# A nanobody against a Rhizobium/Agrobacterium transmembrane protein

An aspartate stood out at the modelled binding site, offering its negative charge to the nanobody from one of the target's loops. The target was a transmembrane protein from the Rhizobium/Agrobacterium group, possibly a single domain of it. All structures and outcomes described here were predicted by computer, and none was measured in a laboratory.

Target sequence: MLSPRNHSRQTDTPMDPSIAPASRAAAVTPNDTAIVGARALYIGTAGDVAIAPRRDMDPVIFKSVPAGTILPVHAAIVALTGTTASNIIALF

Starting nanobody: EVQLVESGGGLVQPGRSLTLSCAASGFSVSNTRGGWYRQAPGKQRELVAAIYPRSTYYADSVKGRFTISRDNAKNSIYLQMNSLRPEDTALYYCAASDSRRVKSYWGQGTQVTVSS

Predicted starting complex, target first:
């Protein structure tokens, strides 16, 4: 919910957080143990991206991700092992 | 301290097999994220196989021919390479992570050459 005081008739329905634009962004250095906690990732240079959606899950490798792609996957970890893409930006 | 030592490389004929070994010391491989990478001359390093606590991954070019595994008793990660082809020729590196130190380690590399 964006604001509890929103009284406009055109905006009475709260924005669904699952489709809201990102409000923060930060560069990612892939790491097998460091937590990122992103809602999505932007991939600046093409390659494979290994993503653990939760800290205790095995990463899934998204192969051959094109440059400019946004991966709409929660990324607790962007693993070093299995990631060959670069210029990765976490979206929050 | 922490060390990864690769072995098992060599010169073999096409169609033959090799087993690469990666012995770890200073941390346990039982819950590590690890893998084998390779780099041929003039090419970028590529992931060949990854082993995670509950799953494995293989590059398309090696699927069905290579198998990654771990042996907790020997604290080692292995790459069984069957049906070797000339395009498998590369320097093979082991990598593994120690979650307690938030750090990844690399071995020195072992050469695999597949030639008639």
């Amino acid at each position: 919910m964006l604001s509890p005081r929103n009284h406009s008739r055109q905006t009475d329905t709260p924005m669904d957080p699952s489709i809201a634009p990102a409000s923060r962004a930060a560069a990612v250095t892939p790491n097998d143990t460091a937590i990122v906690g992103a809602r999505a990732l932007y991939i600046g240079t093409a390659g494979d991206v290994a993503i653990a959606p939760r800290r205790d899950m095995d990463p899934v490798i998204f192969k051959s991700v094109p440059a400019g792609t946004i991966l709409p996957v929660h990324a607790a970890i962007v693993a070093l092992t299995g990631t060959t893409a670069s210029n990765i930006i976490a979206l929050f | 301290e922490v060390q990864l030592v690769e072995s098992g490389g060599g010169l073999v004929q096409p169609g033959r097999s090799l087993t690469l070994s990666c012995a770890a010391s200073g941390f346990s491989v039982s819950n590590t994220r690890g893998g084998w990478y390779r780099q041929a001359p003039g090419k970028q390093r590529e992931l060949v196989a990854a082993i995670y606590p509950r799953s494995t991954y293989y590059a398309d070019s090696v699927k069905g021919r290579f198998t990654i595994s771990r042996d907790n008793a020997k604290n080692s990660i292995y790459l069984q390479m069957n049906s070797l082809r000339p395009e498998d020729t590369a320097l093979y590196y082991c990598a593994a992570s120690d979650s307690r130190r938030v750090k990844s380690y690399w071995g020195q590399g072992t050469q695999v050459t597949v030639s008639s």

Numbering runs sequentially along each chain and follows no antibody scheme. In the starting model, that aspartate, target Asp58, met Tyr52, Arg54 and Ser55 of the binder's CDR2 loop. CDR1 and CDR3 reached target Asp32, and framework residues touched target Lys63 and Gly82. Each variant was made from, and compared with, the best design so far, called the reference.

## 1. Y52H

Y52H, in CDR2, ranked far worse than the starting design and was dropped. Binder Tyr52 had rested against target Asp58, Pro59 and Thr81 and hydrogen-bonded to the Thr81 backbone. With histidine, no reliable binding arrangement emerged. The smaller ring may have been unable to cover this surface and still reach the backbone.

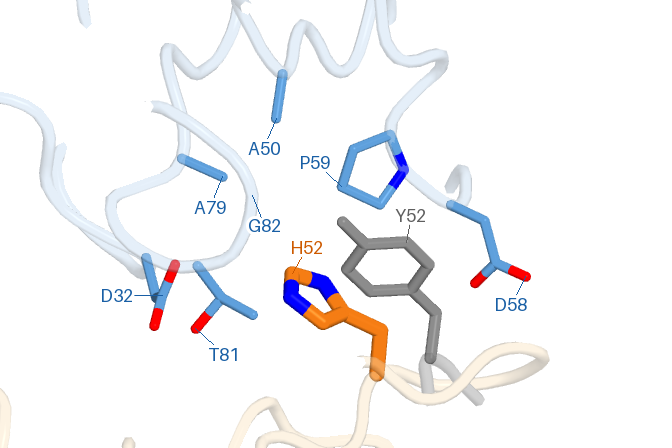
Y52H, with the old side chain in gray, the new one in orange, and target residues including Asp58, Pro59 and Thr81 in blue. Each close-up shows one of several predicted models, with close polar atoms joined by dashes; a bond that most other predictions lack is treated as absent in the text.

## 2. V102G

V102G, in CDR3, came out ahead in the prediction and became the reference. Valine had leaned on target Thr33, whereas glycine hydrogen-bonded to it through the binder backbone. Elsewhere, binder Tyr57 gained a hydrogen bond to target Asp48, and binder Tyr37 lost its bond to the backbone of target Gly82. Glycine's flexibility and lack of bulk may have let the loop settle more comfortably.

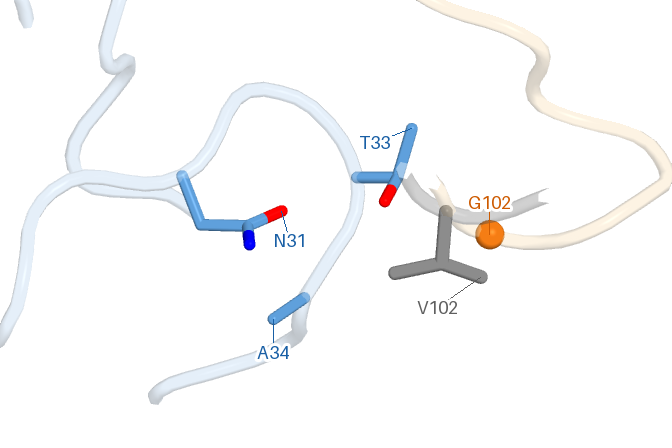
V102G beside target Asn31, Thr33 and Ala34.

## 3. G34Y

G34Y, in CDR1, was computed to be strongly unfavorable. Binder Gly34 had only grazed target Thr81, and the tyrosine variant could not be placed with confidence. So slight a contact explains little, but a large ring may have crowded the interface or the nanobody's own fold.

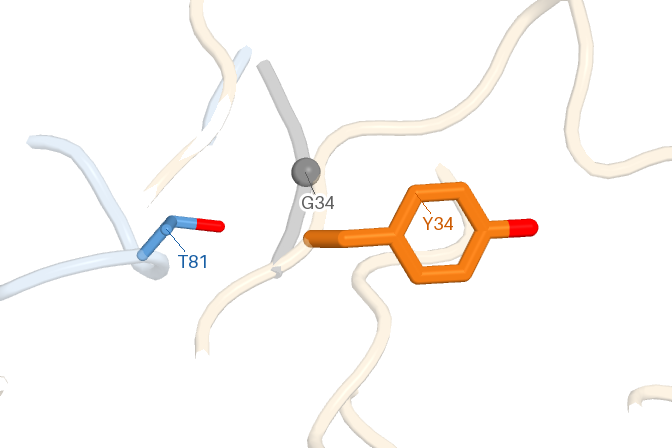
G34Y near target Thr81.

## 4. R33V

R33V, also in CDR1, ranked far lower than the reference. Binder Arg33 had lain against target Asp32 and Pro59 and hydrogen-bonded to the target backbone at Asp32, Arg55 and Met57. Valine gave no dependable model of the complex, perhaps because its short, branched side chain could not span this space.

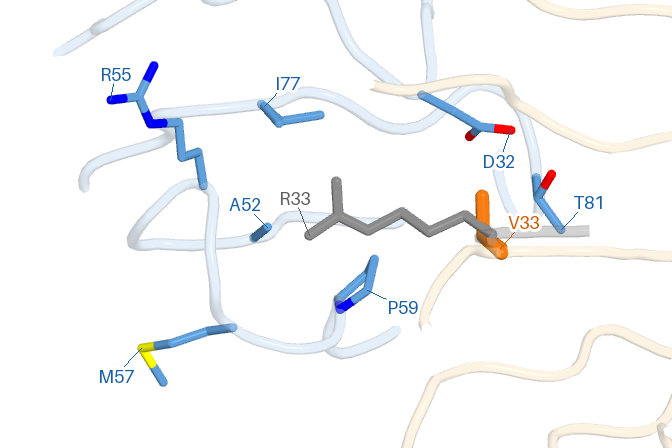
R33V laid onto the earlier design's pose, with target Asp32, Arg55, Met57 and Pro59.

## 5. D98Y

The CDR3 mutation D98Y underperformed by a wide margin in silico. Binder Asp98 had made only glancing contact with target Thr33, yet the nanobody's placement became uncertain with tyrosine. The interface contacts did not account for a loss this large.

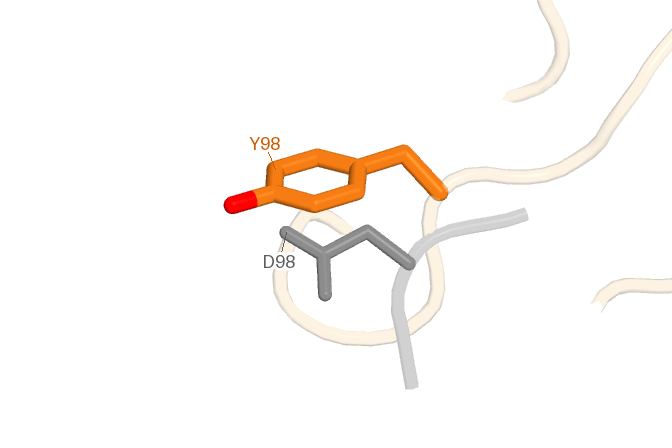
D98Y, with no target residue close enough to be drawn.

## 6. S55D

S55D, in CDR2, came out far behind in the prediction. Binder Ser55 had hydrogen-bonded to target Asp58 through both its backbone and its hydroxyl. The aspartate variant found no convincing pose, plausibly because it replaced a hydrogen-bond donor with a negative charge facing another negative charge.

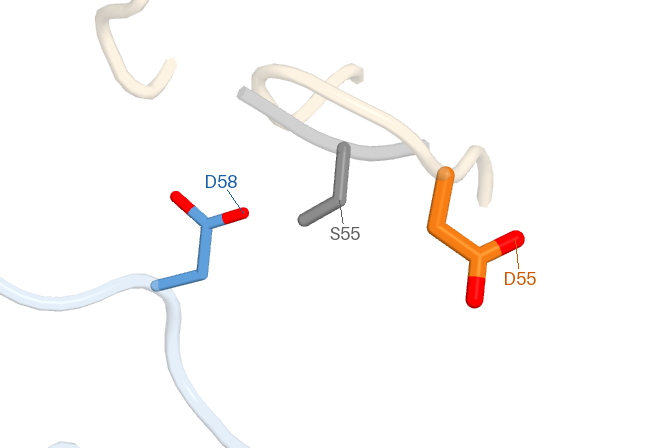
S55D beside target Asp58.

## 7. D98F

D98F ranked far worse than the reference. Phenylalanine replaced the binder aspartate that had brushed target Thr33, and again no trustworthy complex resulted. Since aromatic rings fared poorly with or without a hydroxyl, Asp98 may have supported the shape of CDR3, or the position may have had little room.

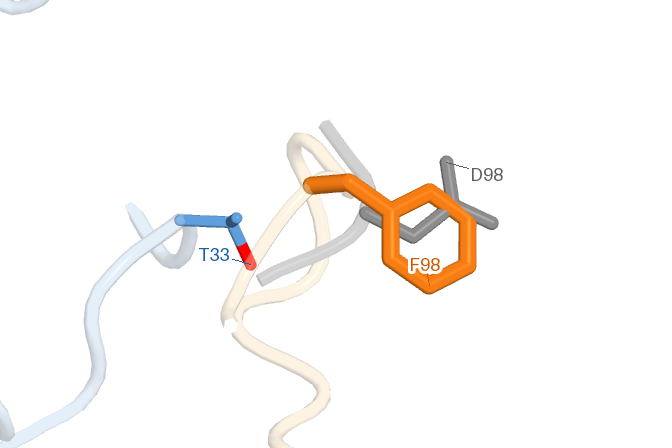
D98F laid onto the earlier design's pose, near target Thr33.

## 8. P53A

P53A, in CDR2, was computed to be unfavorable. Proline had scarcely met target Asp58, while alanine formed a backbone hydrogen bond to it. However, neighboring binder Arg54 lost its bond to the backbone of target Asp56. Proline restricts backbone motion, and that stiffness may have been worth more than the new bond.

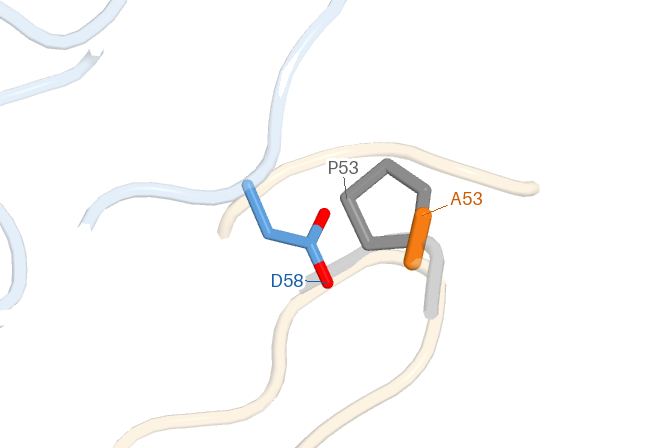
P53A next to target Asp58.

## 9. S55L

S55L ranked far lower than the reference. Where binder Ser55 had hydrogen-bonded to target Asp58, leucine left the nanobody without a well-defined pose. Leucine is uncharged, so repulsion could not explain every loss here. Like aspartate, it is larger than serine and lacks the hydroxyl, which probably mattered.

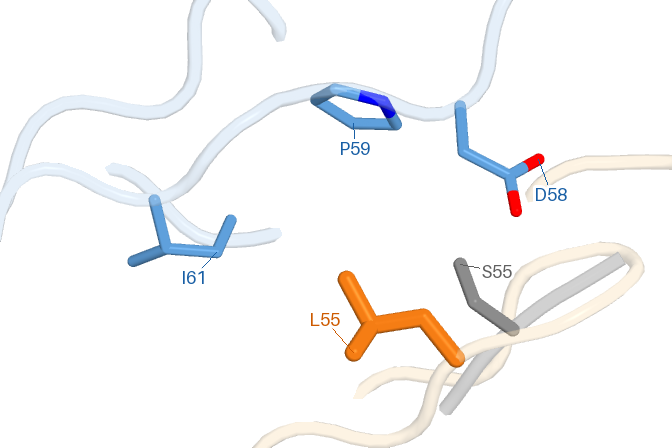
S55L with target Asp58, Pro59 and Ile61.

## 10. G102Y

G102Y underperformed the reference in silico. Tyrosine kept glycine's backbone hydrogen bond to target Thr33 and added side-chain contact with it, while binder Tyr37 gained bonds to the target backbone at Leu80 and Gly82. These gains did not explain the result, but they suggested that the Thr33 bond alone was not glycine's advantage.

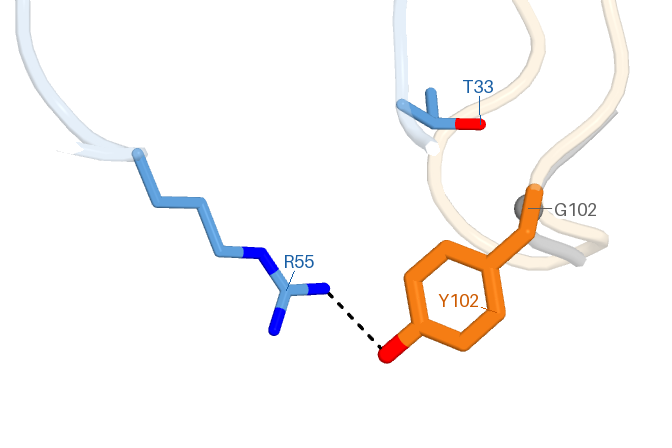
G102Y near target Thr33 and Arg55.

## 11. S104I

S104I, in CDR3, came out behind in the prediction. Serine had hardly reached target Asp32, whereas isoleucine pressed against target Asn31, Asp32 and Leu80. Binder Ser97 also gained a hydrogen bond to that aspartate. Covering polar residues with a hydrocarbon side chain may have cost more than the added contact returned.

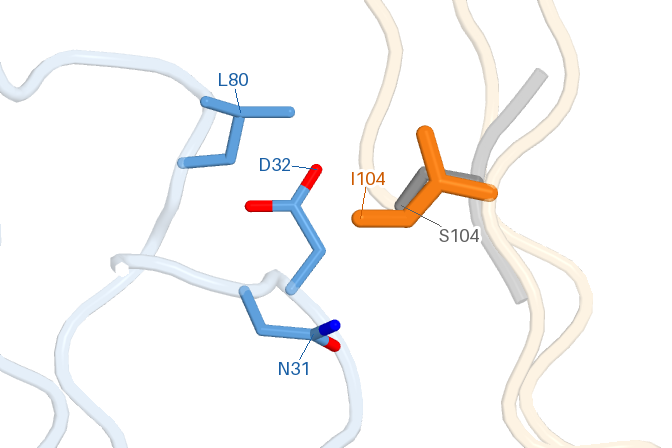
S104I among target Asn31, Asp32 and Leu80.

## 12. G102I

G102I ranked worse, so glycine stayed. Isoleucine lay against target Thr33 and Ala34 but gave up the backbone bond to Thr33. Binder Ser97 gained a hydrogen bond to target Asp32, while binder Arg54 lost its salt bridge to target Asp58. With valine, tyrosine and isoleucine all behind glycine, bulk seemed unhelpful here.

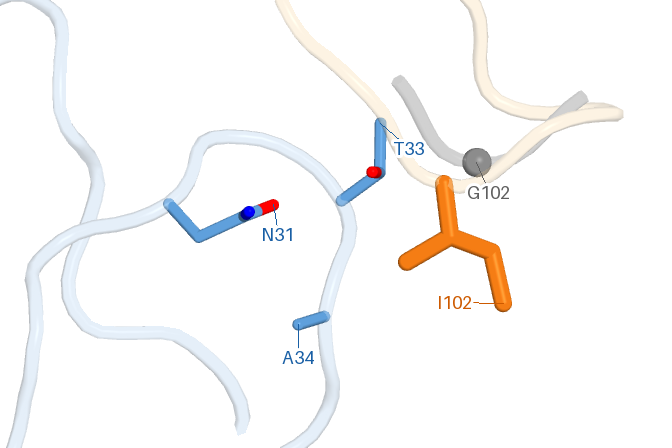
G102I beside target Asn31, Thr33 and Ala34.

## 13. S97T

S97T, in CDR3, ranked about level with the reference and was not kept. Threonine preserved serine's contact with target Asp32 and added a hydrogen bond to it, and binder Tyr57 gained contact with target Lys63. The extra methyl group appeared to fit without offering a clear benefit.

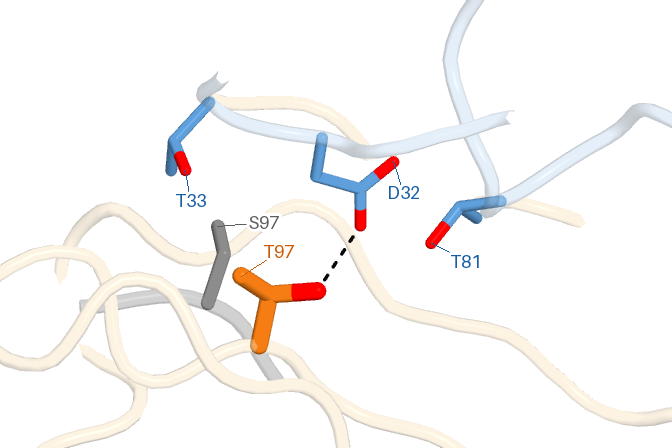
S97T with target Asp32, Thr33 and Thr81.

## 14. Y52D

Y52D was computed to be highly unfavorable. Binder Tyr52 had covered target Asp58, Pro59 and Thr81, and its replacement yielded no credible pose. Aspartate probably lacked the surface and reach to do the same job, and it may also have been repelled by target Asp58.

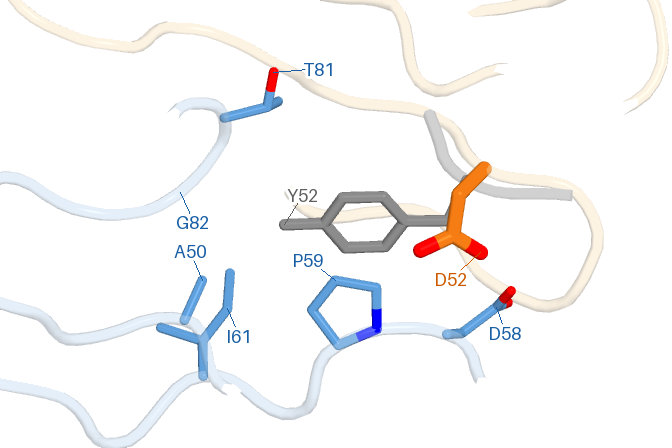
Y52D laid onto the earlier design's pose, with target Asp58, Pro59 and Thr81.

## 15. Y52M

Y52M came out far behind in the prediction, with no secure placement on the target. Methionine is hydrophobic, but it cannot reproduce tyrosine's flat ring or its hydroxyl bond to the backbone of target Thr81. Together with histidine and aspartate, it suggested that this position relied on tyrosine's combination of shape and hydrogen bonding.

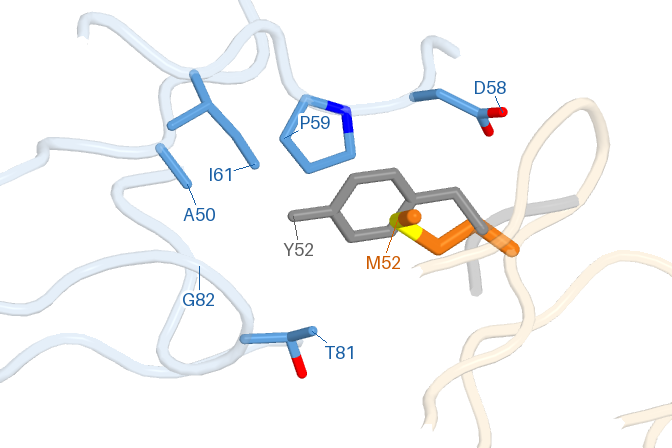
Y52M near target Asp58, Pro59, Ile61 and Thr81.

## 16. S55T

S55T was computed to be roughly neutral, and serine stayed. Threonine reproduced serine's backbone and side-chain hydrogen bonds to target Asp58. Set against the large losses with aspartate and leucine, this pointed to a small hydroxyl-bearing side chain as the useful feature.

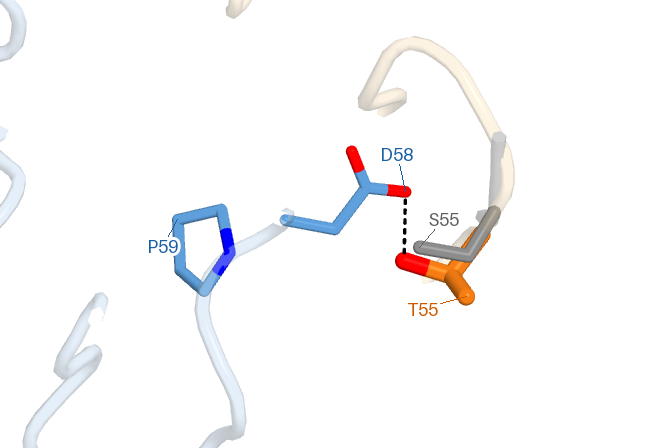
S55T beside target Asp58 and Pro59.

## 17. S104R

S104R outperformed the reference in silico and was carried forward with V102G. Serine had only skimmed target Asp32, but arginine formed a salt bridge with it, lay against target Leu80 and hydrogen-bonded to target Thr81. Its long chain and charged tip seemed to suit this mixed surface better than isoleucine had.

Binder Ser97 also gained a hydrogen bond to target Asp32. In exchange, binder Leu47 lost contact with target Gly82, and binder Tyr57 and Gly102 lost their bonds to target Asp48 and Thr33, respectively.

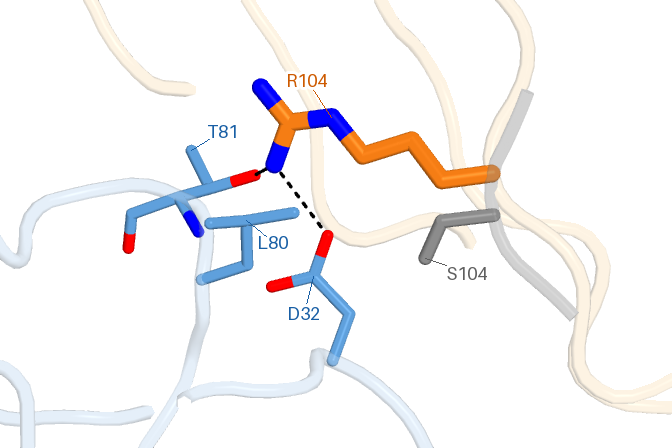
S104R with target Asp32, Leu80 and Thr81.

## 18. R33Y

R33Y ranked higher and joined V102G/S104R in the reference. Tyrosine kept arginine's contact with target Asp32 and Pro59 and extended it to target Ala79. The old hydrogen bonds to the target backbone disappeared, as did the salt bridge from binder Arg104 to target Asp32. Given valine's poor showing, filling this space probably mattered more than carrying a charge.

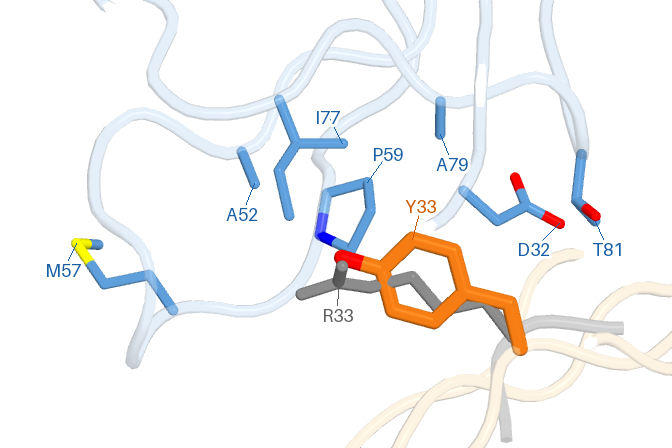
R33Y among target Asp32, Met57, Pro59 and Ala79.

## 19. R104H

R104H ranked lower, and arginine was retained. Binder Arg104 had touched target Leu80 and hydrogen-bonded to target Thr81. With histidine the nanobody shifted, and the ring instead bonded to target Thr33 and rested on Thr33 and Ala34. The shorter side chain may have been unable to reach arginine's partners.

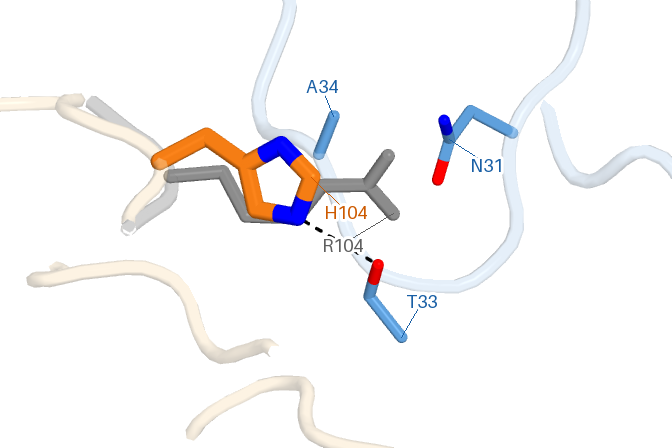
R104H with the old binder laid onto the new pose, near target Asn31, Thr33 and Ala34.

## The resulting design

The best design overall was R33Y/V102G/S104R. It ranked far better than the starting nanobody, and its interface was predicted with confidence.

Final nanobody: EVQLVESGGGLVQPGRSLTLSCAASGFSVSNTYGGWYRQAPGKQRELVAAIYPRSTYYADSVKGRFTISRDNAKNSIYLQMNSLRPEDTALYYCAASDSRRGKRYWGQGTQVTVSS

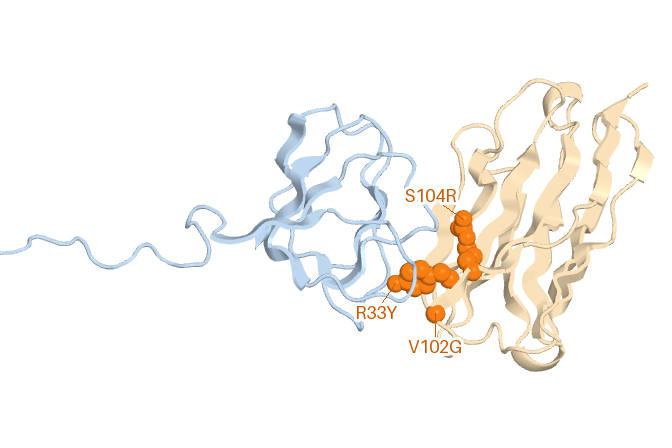
The whole final complex, with the target in pale blue, the binder in pale orange and the side chains changed by R33Y/V102G/S104R as orange spheres.

## What this target wants from a binder

The predictions favored an intact CDR2 around target Asp58 and Pro59. In the binder, that meant tyrosine at 52, proline at 53 and a small hydroxyl side chain, serine or threonine, at 55. Binder Arg54 supplied a salt bridge to target Asp58, and binder Tyr57 met target Ile61 and Lys63, although neither binder position was varied.

Around target Asp32, the models favored a large side chain at binder position 33, with tyrosine the best tried, and accepted serine or threonine at 97. They preferred glycine at 102 and arginine at 104, where it reached target Leu80 and Thr81.

The predictions argued against replacing binder Tyr52, and against valine at 33, tyrosine at 34, aspartate or leucine at 55, aromatic rings at 98, bulk at 102, and isoleucine or histidine at 104. Extra contacts alone did not reliably improve predicted binding, which seemed to depend more on matching each side chain's size and polarity to its surroundings.